The target is a heavy-metal-associated domain-containing protein, or possibly one domain of it. The site lies where a short helical segment meets the neighbouring strands, with a loop and part of another helix alongside. The binder is a nanobody (VHH), and both chains are numbered sequentially, without an antibody scheme. All structures and binding outcomes here are computed predictions, not measurements.

Target sequence: MKKKFKLEDLDCANCAAKMEDAIKKIPGVNDASVSFMTQKMSIDAEDAKFDEIMKEVVAVCAKVEPDCKILF

Starting binder: EVQLVESGGGLVQPGGSLRLSCAASDYISSLFSIGWYRQAPGKGREFVAAIFSNGKIYYADSVKGRFTISRDNSKNTVYLQMNSLRAEDTAVYYCAADEGDDSIELYWGQGTQVTVSS

In the starting model, target Met37 is surrounded by binder Ser33, Tyr37, Ala50, Phe52 and Leu106. Target Phe36 lies against binder Phe47, Phe52 and Tyr58, while CDR3 reaches across the target's strands. Each mutant is made from and compared with the baseline, the best design so far.

L106I, in CDR3, leaves the binder's predicted hold on the target tighter than at the start. Leucine and isoleucine both rest against target Met37, so the contacts do not explain the gain, though branching nearer the backbone may fit the methionine better. This mutant becomes the baseline.

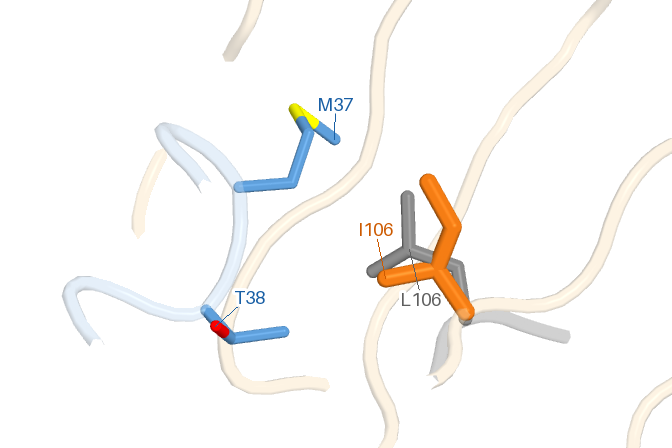
L106I beside target Met37 and Thr38, with the old side chain in gray, the new one in orange and target residues in blue. In every panel, a dashed line is a polar contact in that particular model; only those that persist from model to model count as bonds in the text.

Once I34M in CDR1 and I106P in CDR3 are made, the modelled interaction is about as strong as the baseline's. Binder residue 34 still only grazes target Met37, while Pro106 touches both Met37 and Thr38. Binder Ile104 gains backbone hydrogen bonds to target Ser35 and Thr38, and trades packing against target Ser33 and Ser35 for Lys4. The binder's own Ser33 stops packing against Met37. Gains and losses may cancel, and the baseline stays.

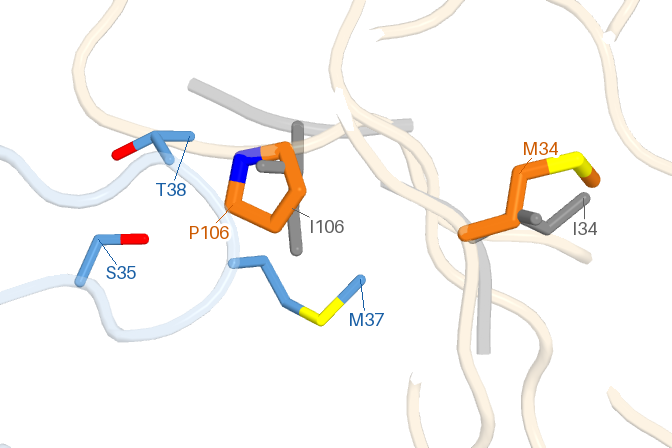
I106P and I34M with target Ser35, Met37 and Thr38.

The combined F32Y, S33G and I57T change greatly hurts predicted binding. In the baseline's CDR1, Phe32 covers target Met37, Thr38 and Gln39, and Ser33 hydrogen-bonds to the Met37 backbone. Ile57 in CDR2 has no stable partner. The mutant cannot be placed reliably on the target, so the loss cannot be traced to one swap. None is kept.

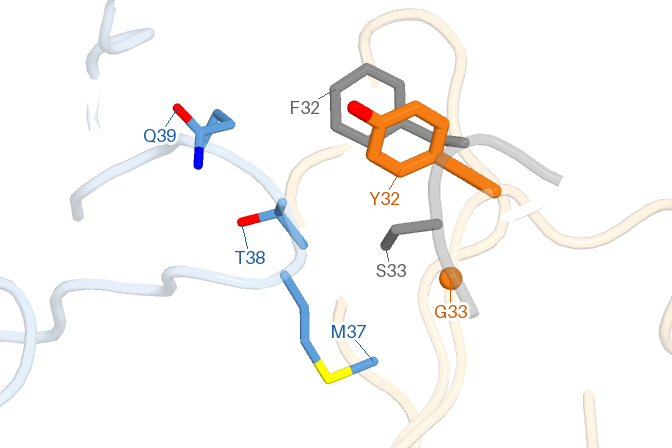
F32Y and S33G near target Met37, Thr38 and Gln39.

In mutant I104V, predicted target binding is diminished. Ile104 in CDR3 spans the target's strand residues Ser33, Ser35, Lys40, Met41 and Ser42. Valine, one carbon smaller, keeps only the last three, which suggests that it covers too little surface in this form of the loop. Isoleucine stays.

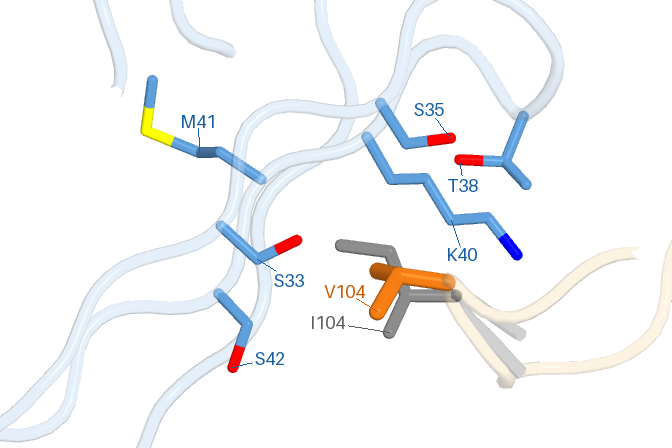
I104V against target Ser33, Ser35, Thr38, Lys40, Met41 and Ser42.

Summed up briefly, the prediction for F32L is far worse. The ring of binder Phe32 lies across target Met37, Thr38 and Gln39, whereas leucine makes no lasting contact. In this baseline, nothing appears to make up for the lost packing, and the swap is dropped.

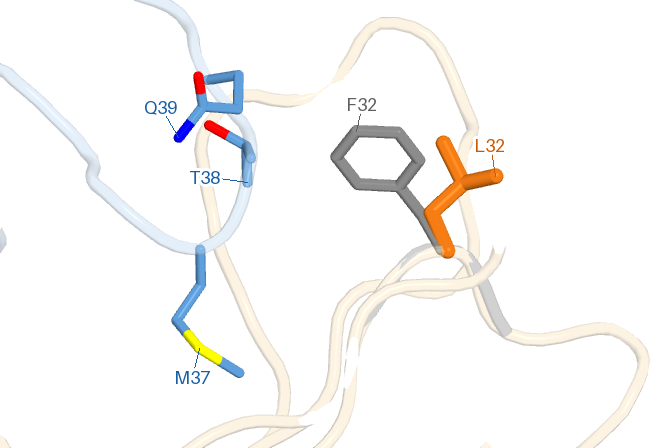
F32L beside target Met37, Thr38 and Gln39.

D98F leaves the binder's expected hold much looser than the baseline's. Asp98 in CDR3 sits against target Thr38, and with phenylalanine there, no dependable binding geometry emerges. A small, charged side chain may suit this spot beside a polar threonine better than a bulky hydrophobic one. Aspartate is retained.

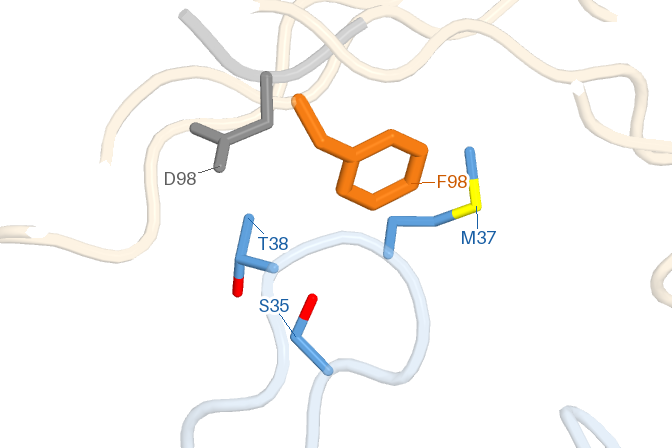
D98F with target Ser35, Met37 and Thr38.

Once F32Q, S33Q and S103Y are made, the computed interaction is severely undermined. Two flexible, polar glutamines replace CDR1 residues that touch target Met37, and a large ring replaces a CDR3 serine that just brushes target Lys4, Thr38 and Lys40. The mutant's placement is uncertain, and any of the three swaps could be responsible. All are discarded.

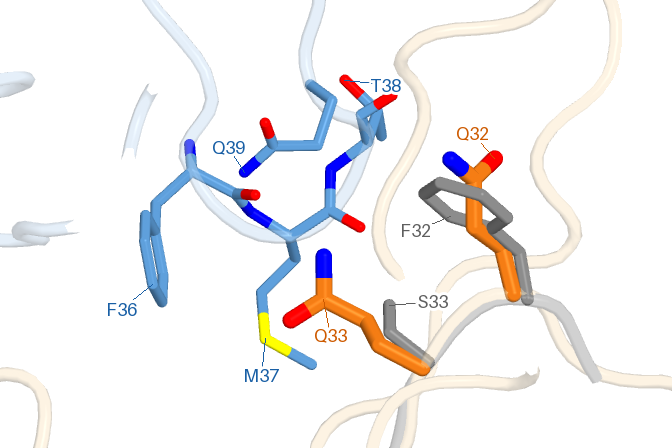
S33Q and F32Q laid onto the earlier design's pose, with target Phe36, Met37, Thr38 and Gln39.

The paired F32I and G35D change in CDR1 badly hurts modelled binding. It removes the ring that covers target Met37, Thr38 and Gln39, and puts a carboxylate where binder Gly35 skims Met37. A charge next to that nonpolar side chain is plausibly costly, but there is no trustworthy complex to confirm this. The baseline stands.

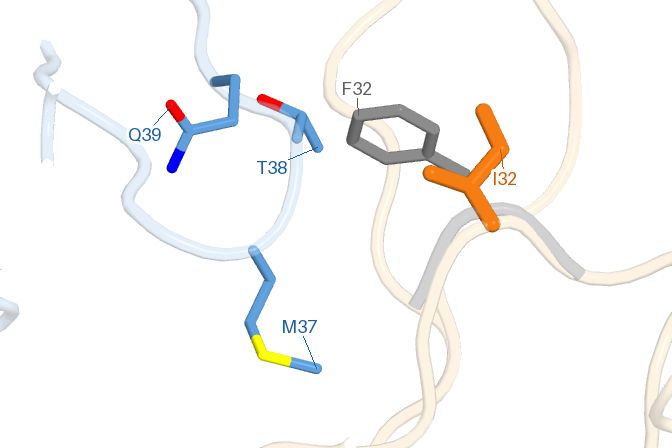
F32I laid onto the earlier design's pose, beside target Met37, Thr38 and Gln39.

In the mutant carrying S33I, Y58L and I104T, predicted binding is sharply diminished. Three parts of the binder change together: Ser33, which hydrogen-bonds to the target Met37 backbone; Tyr58 in CDR2, which hydrogen-bonds to target Asp11 and leans on Phe36; and Ile104, which covers the strands. The new contacts cannot be modelled with confidence, nor the effects separated. No swap carries forward.

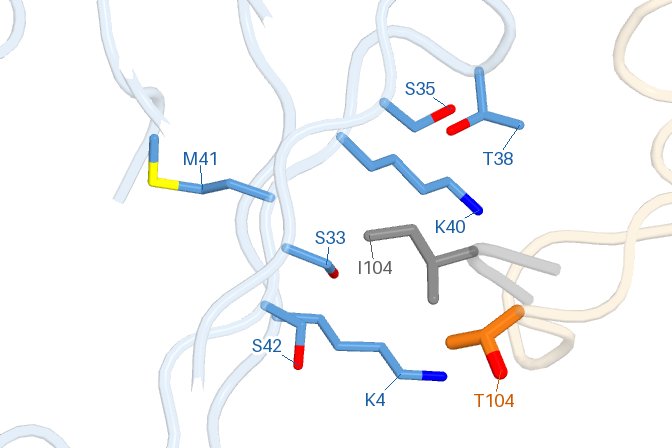
I104T among target Lys4, Ser33, Ser35, Thr38, Lys40, Met41 and Ser42.

For N54G, I104V and I106P together, the prediction in a word is better. Position 54 in CDR2 has no regular target contact before or after. Binder Pro106 adds target Thr38 to its contact with Met37. Binder Val104 gives up packing against target Ser33 and Ser35, keeps Lys40, Met41 and Ser42, and gains Lys4 as well as backbone hydrogen bonds to Ser35 and Thr38. Nearby, binder Glu105 forms a hydrogen bond to target Ser33, and binder Asp102 loses its backbone bond to Lys4.

The backbone bonds at position 104 also appear in the earlier proline mutant, but not with I104V alone. Proline may therefore set the loop in a shape that accommodates valine, although no single swap can be credited with the gain. All three enter the baseline.

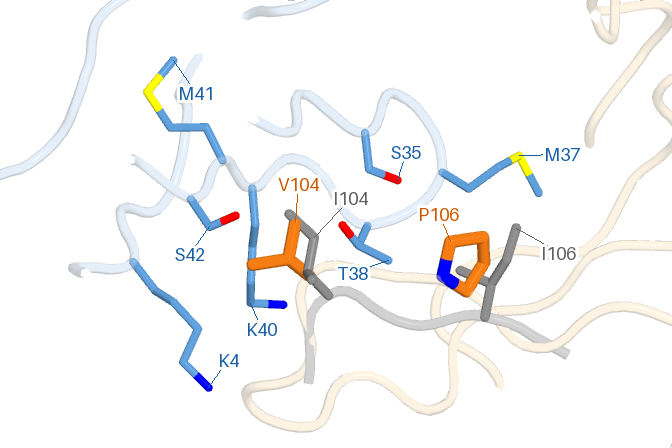
I104V and I106P with target Lys4, Ser35, Met37, Thr38, Lys40, Met41 and Ser42.

Y58W, A96G and P106N leave the predicted hold far looser than the new baseline's. Tryptophan lacks the hydroxyl that binder Tyr58 can offer target Asp11, glycine removes a CDR3 methyl group close to target Met37, and asparagine replaces the rigid proline against Met37 and Thr38. Each could matter, but the mutant finds no well-defined position on the target. It is set aside.

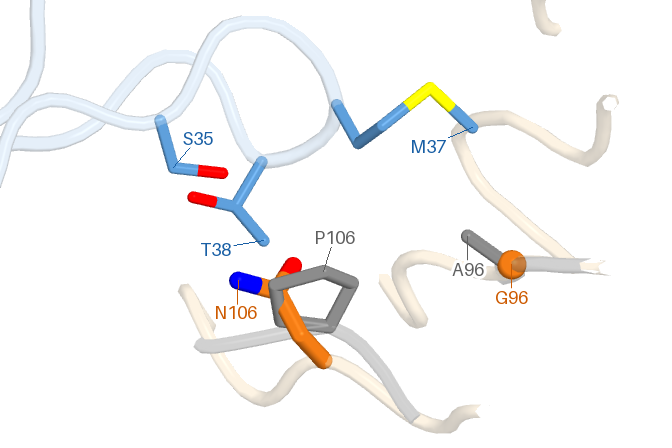
P106N and A96G laid onto the earlier design's pose, with target Ser35, Met37 and Thr38.

Once D98L is made, the expected interaction is heavily undermined. Binder Asp98 contacts target Thr38, while the leucine mutant yields no reliable complex. With both an aromatic and an aliphatic replacement faring poorly, the position probably depends on aspartate's polarity or compactness. The baseline is unchanged.

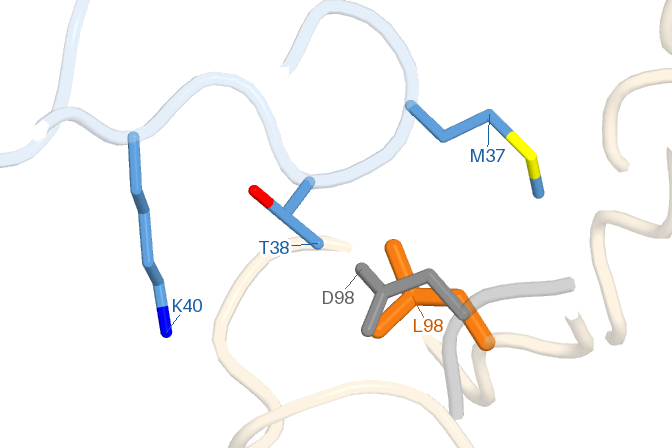
D98L near target Met37, Thr38 and Lys40.

The F32K, I34M and E99T change strongly hurts computed binding. Lysine brings a charge to where binder Phe32 meets target Thr38 and Gln39. Binder Ile34 hardly reaches the target, and Glu99 in CDR3 has no consistent partner. I34M is tolerated in an earlier mutant, which casts some suspicion on the other two, but the new geometry is too uncertain to decide. None is adopted.

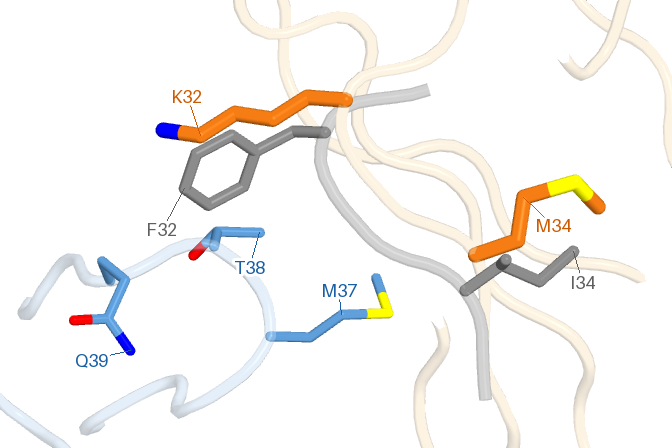
F32K and I34M with target Met37, Thr38 and Gln39.

In mutant S103F, modelled binding is greatly diminished. Binder Ser103 lightly touches target Thr38 and Lys40, and phenylalanine finds no stable contact. Binder Asp101 loses its backbone bond to target Lys40, and Val104 loses both its packing against target Lys4 and its backbone bond to Ser35. Binder Asp102 gains salt bridges to target Lys6 and Lys40, and binder Ala96 settles against Met37, but these apparently cannot offset the disturbance to CDR3. Serine stays.

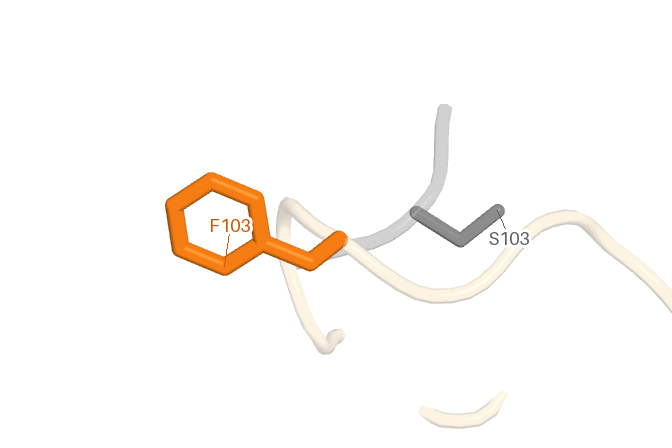
S103F with the old binder laid onto the new pose and no target residue close enough to be drawn.

In short, K56R with G100L is predicted to be far worse. Lys56 in CDR2 scarcely reaches target Asp11, whereas arginine forms a salt bridge with it. Position 100 in CDR3 makes no persistent contact either way. The contacts do not explain the loss, though the loop may need glycine's backbone freedom. Neither swap is kept.

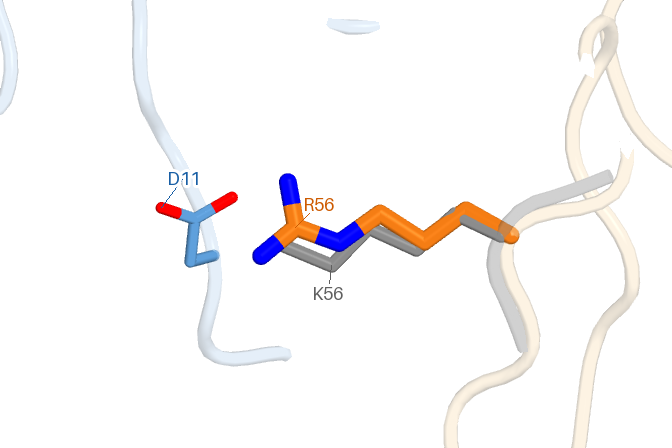
K56R beside target Asp11.

A96L leaves the computed hold much looser than the baseline's. Binder Ala96 only grazes target Met37, while leucine presses against it and the binder shifts. Binder Tyr58 loses its hydrogen bond to target Asp11, and Val104 loses target Lys4 and its backbone bond to Ser35. New links form from binder Asp61 to target Asn14 and from binder Asp102 to target Lys6 and Lys40. The larger side chain seems to overfill the space around Met37, and alanine remains.

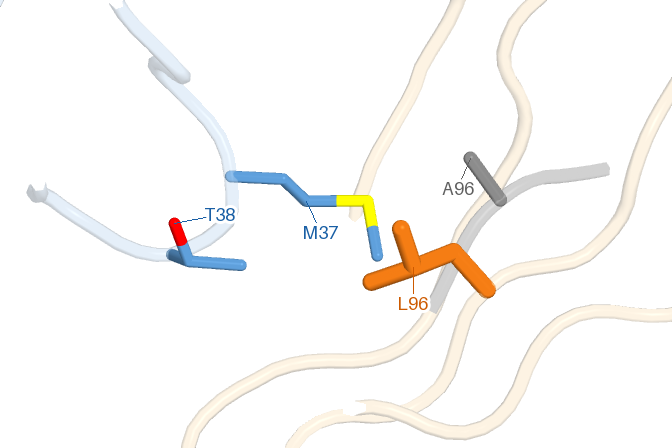
A96L with target Met37 and Thr38.

Once F32L and I34V are made in CDR1, the predicted interaction is strengthened. Leu32 gives up phenylalanine's contacts with target Thr38 and Gln39, and Val34, like isoleucine, only skims Met37. Elsewhere, binder Lys56 gains a salt bridge to target Asp11 and Ala96 closes against Met37, while binder Ser33 loses its Met37 packing and Glu105 its bond to target Ser33.

Because F32L alone is very costly in an earlier baseline, its effect appears to depend on context. The smaller Val34, the swaps adopted in between, or both may let the binder seat itself without the ring. Both swaps are kept, giving the best design overall, which is predicted to bind far better than the start and differs from it by F32L, I34V, N54G, I104V and L106P.

Final binder: EVQLVESGGGLVQPGGSLRLSCAASDYISSLLSVGWYRQAPGKGREFVAAIFSGGKIYYADSVKGRFTISRDNSKNTVYLQMNSLRAEDTAVYYCAADEGDDSVEPYWGQGTQVTVSS

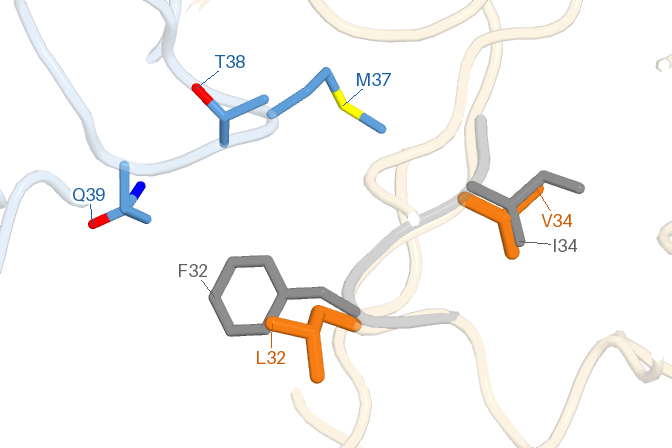
F32L and I34V with target Met37, Thr38 and Gln39.



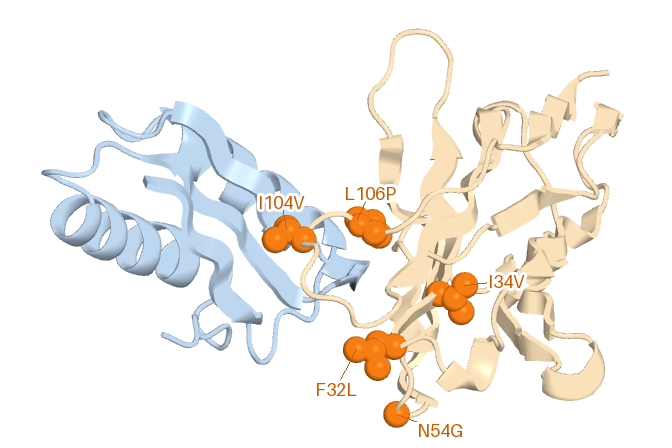
The whole final complex, with the target in pale blue, the binder in pale orange and side chains that differ from the start as orange spheres.

The final interface is modelled with confidence, and the predictions favor a snug, mostly nonpolar pocket for target Met37. Binder Tyr37, Ala50, Ala96 and Pro106 line it, and binder Ser33 hydrogen-bonds to the methionine's backbone. Beside it, the binder's aromatic Phe47, Phe52 and Tyr58 gather around target Phe36, while Tyr58 and Lys56 give target Asp11 a hydrogen bond donor and a positive charge. Several of these positions are never varied alone, so their roles are inferred from contacts.

Along the target's strands, the predictions favor a CDR3 that bonds through its backbone, from Asp101 to target Lys40, Asp102 to Lys4, and Val104 to Ser35 and Thr38. They disfavor large hydrophobic side chains at binder positions 96, 98 and 103, and extra salt bridges do not rescue mutants that lose backbone bonds. Binder Val104 and Leu32 are favored only in combination, arriving with Gly54 and Pro106 in one case and Val34 in the other, so each is best reused together with its accompanying swaps.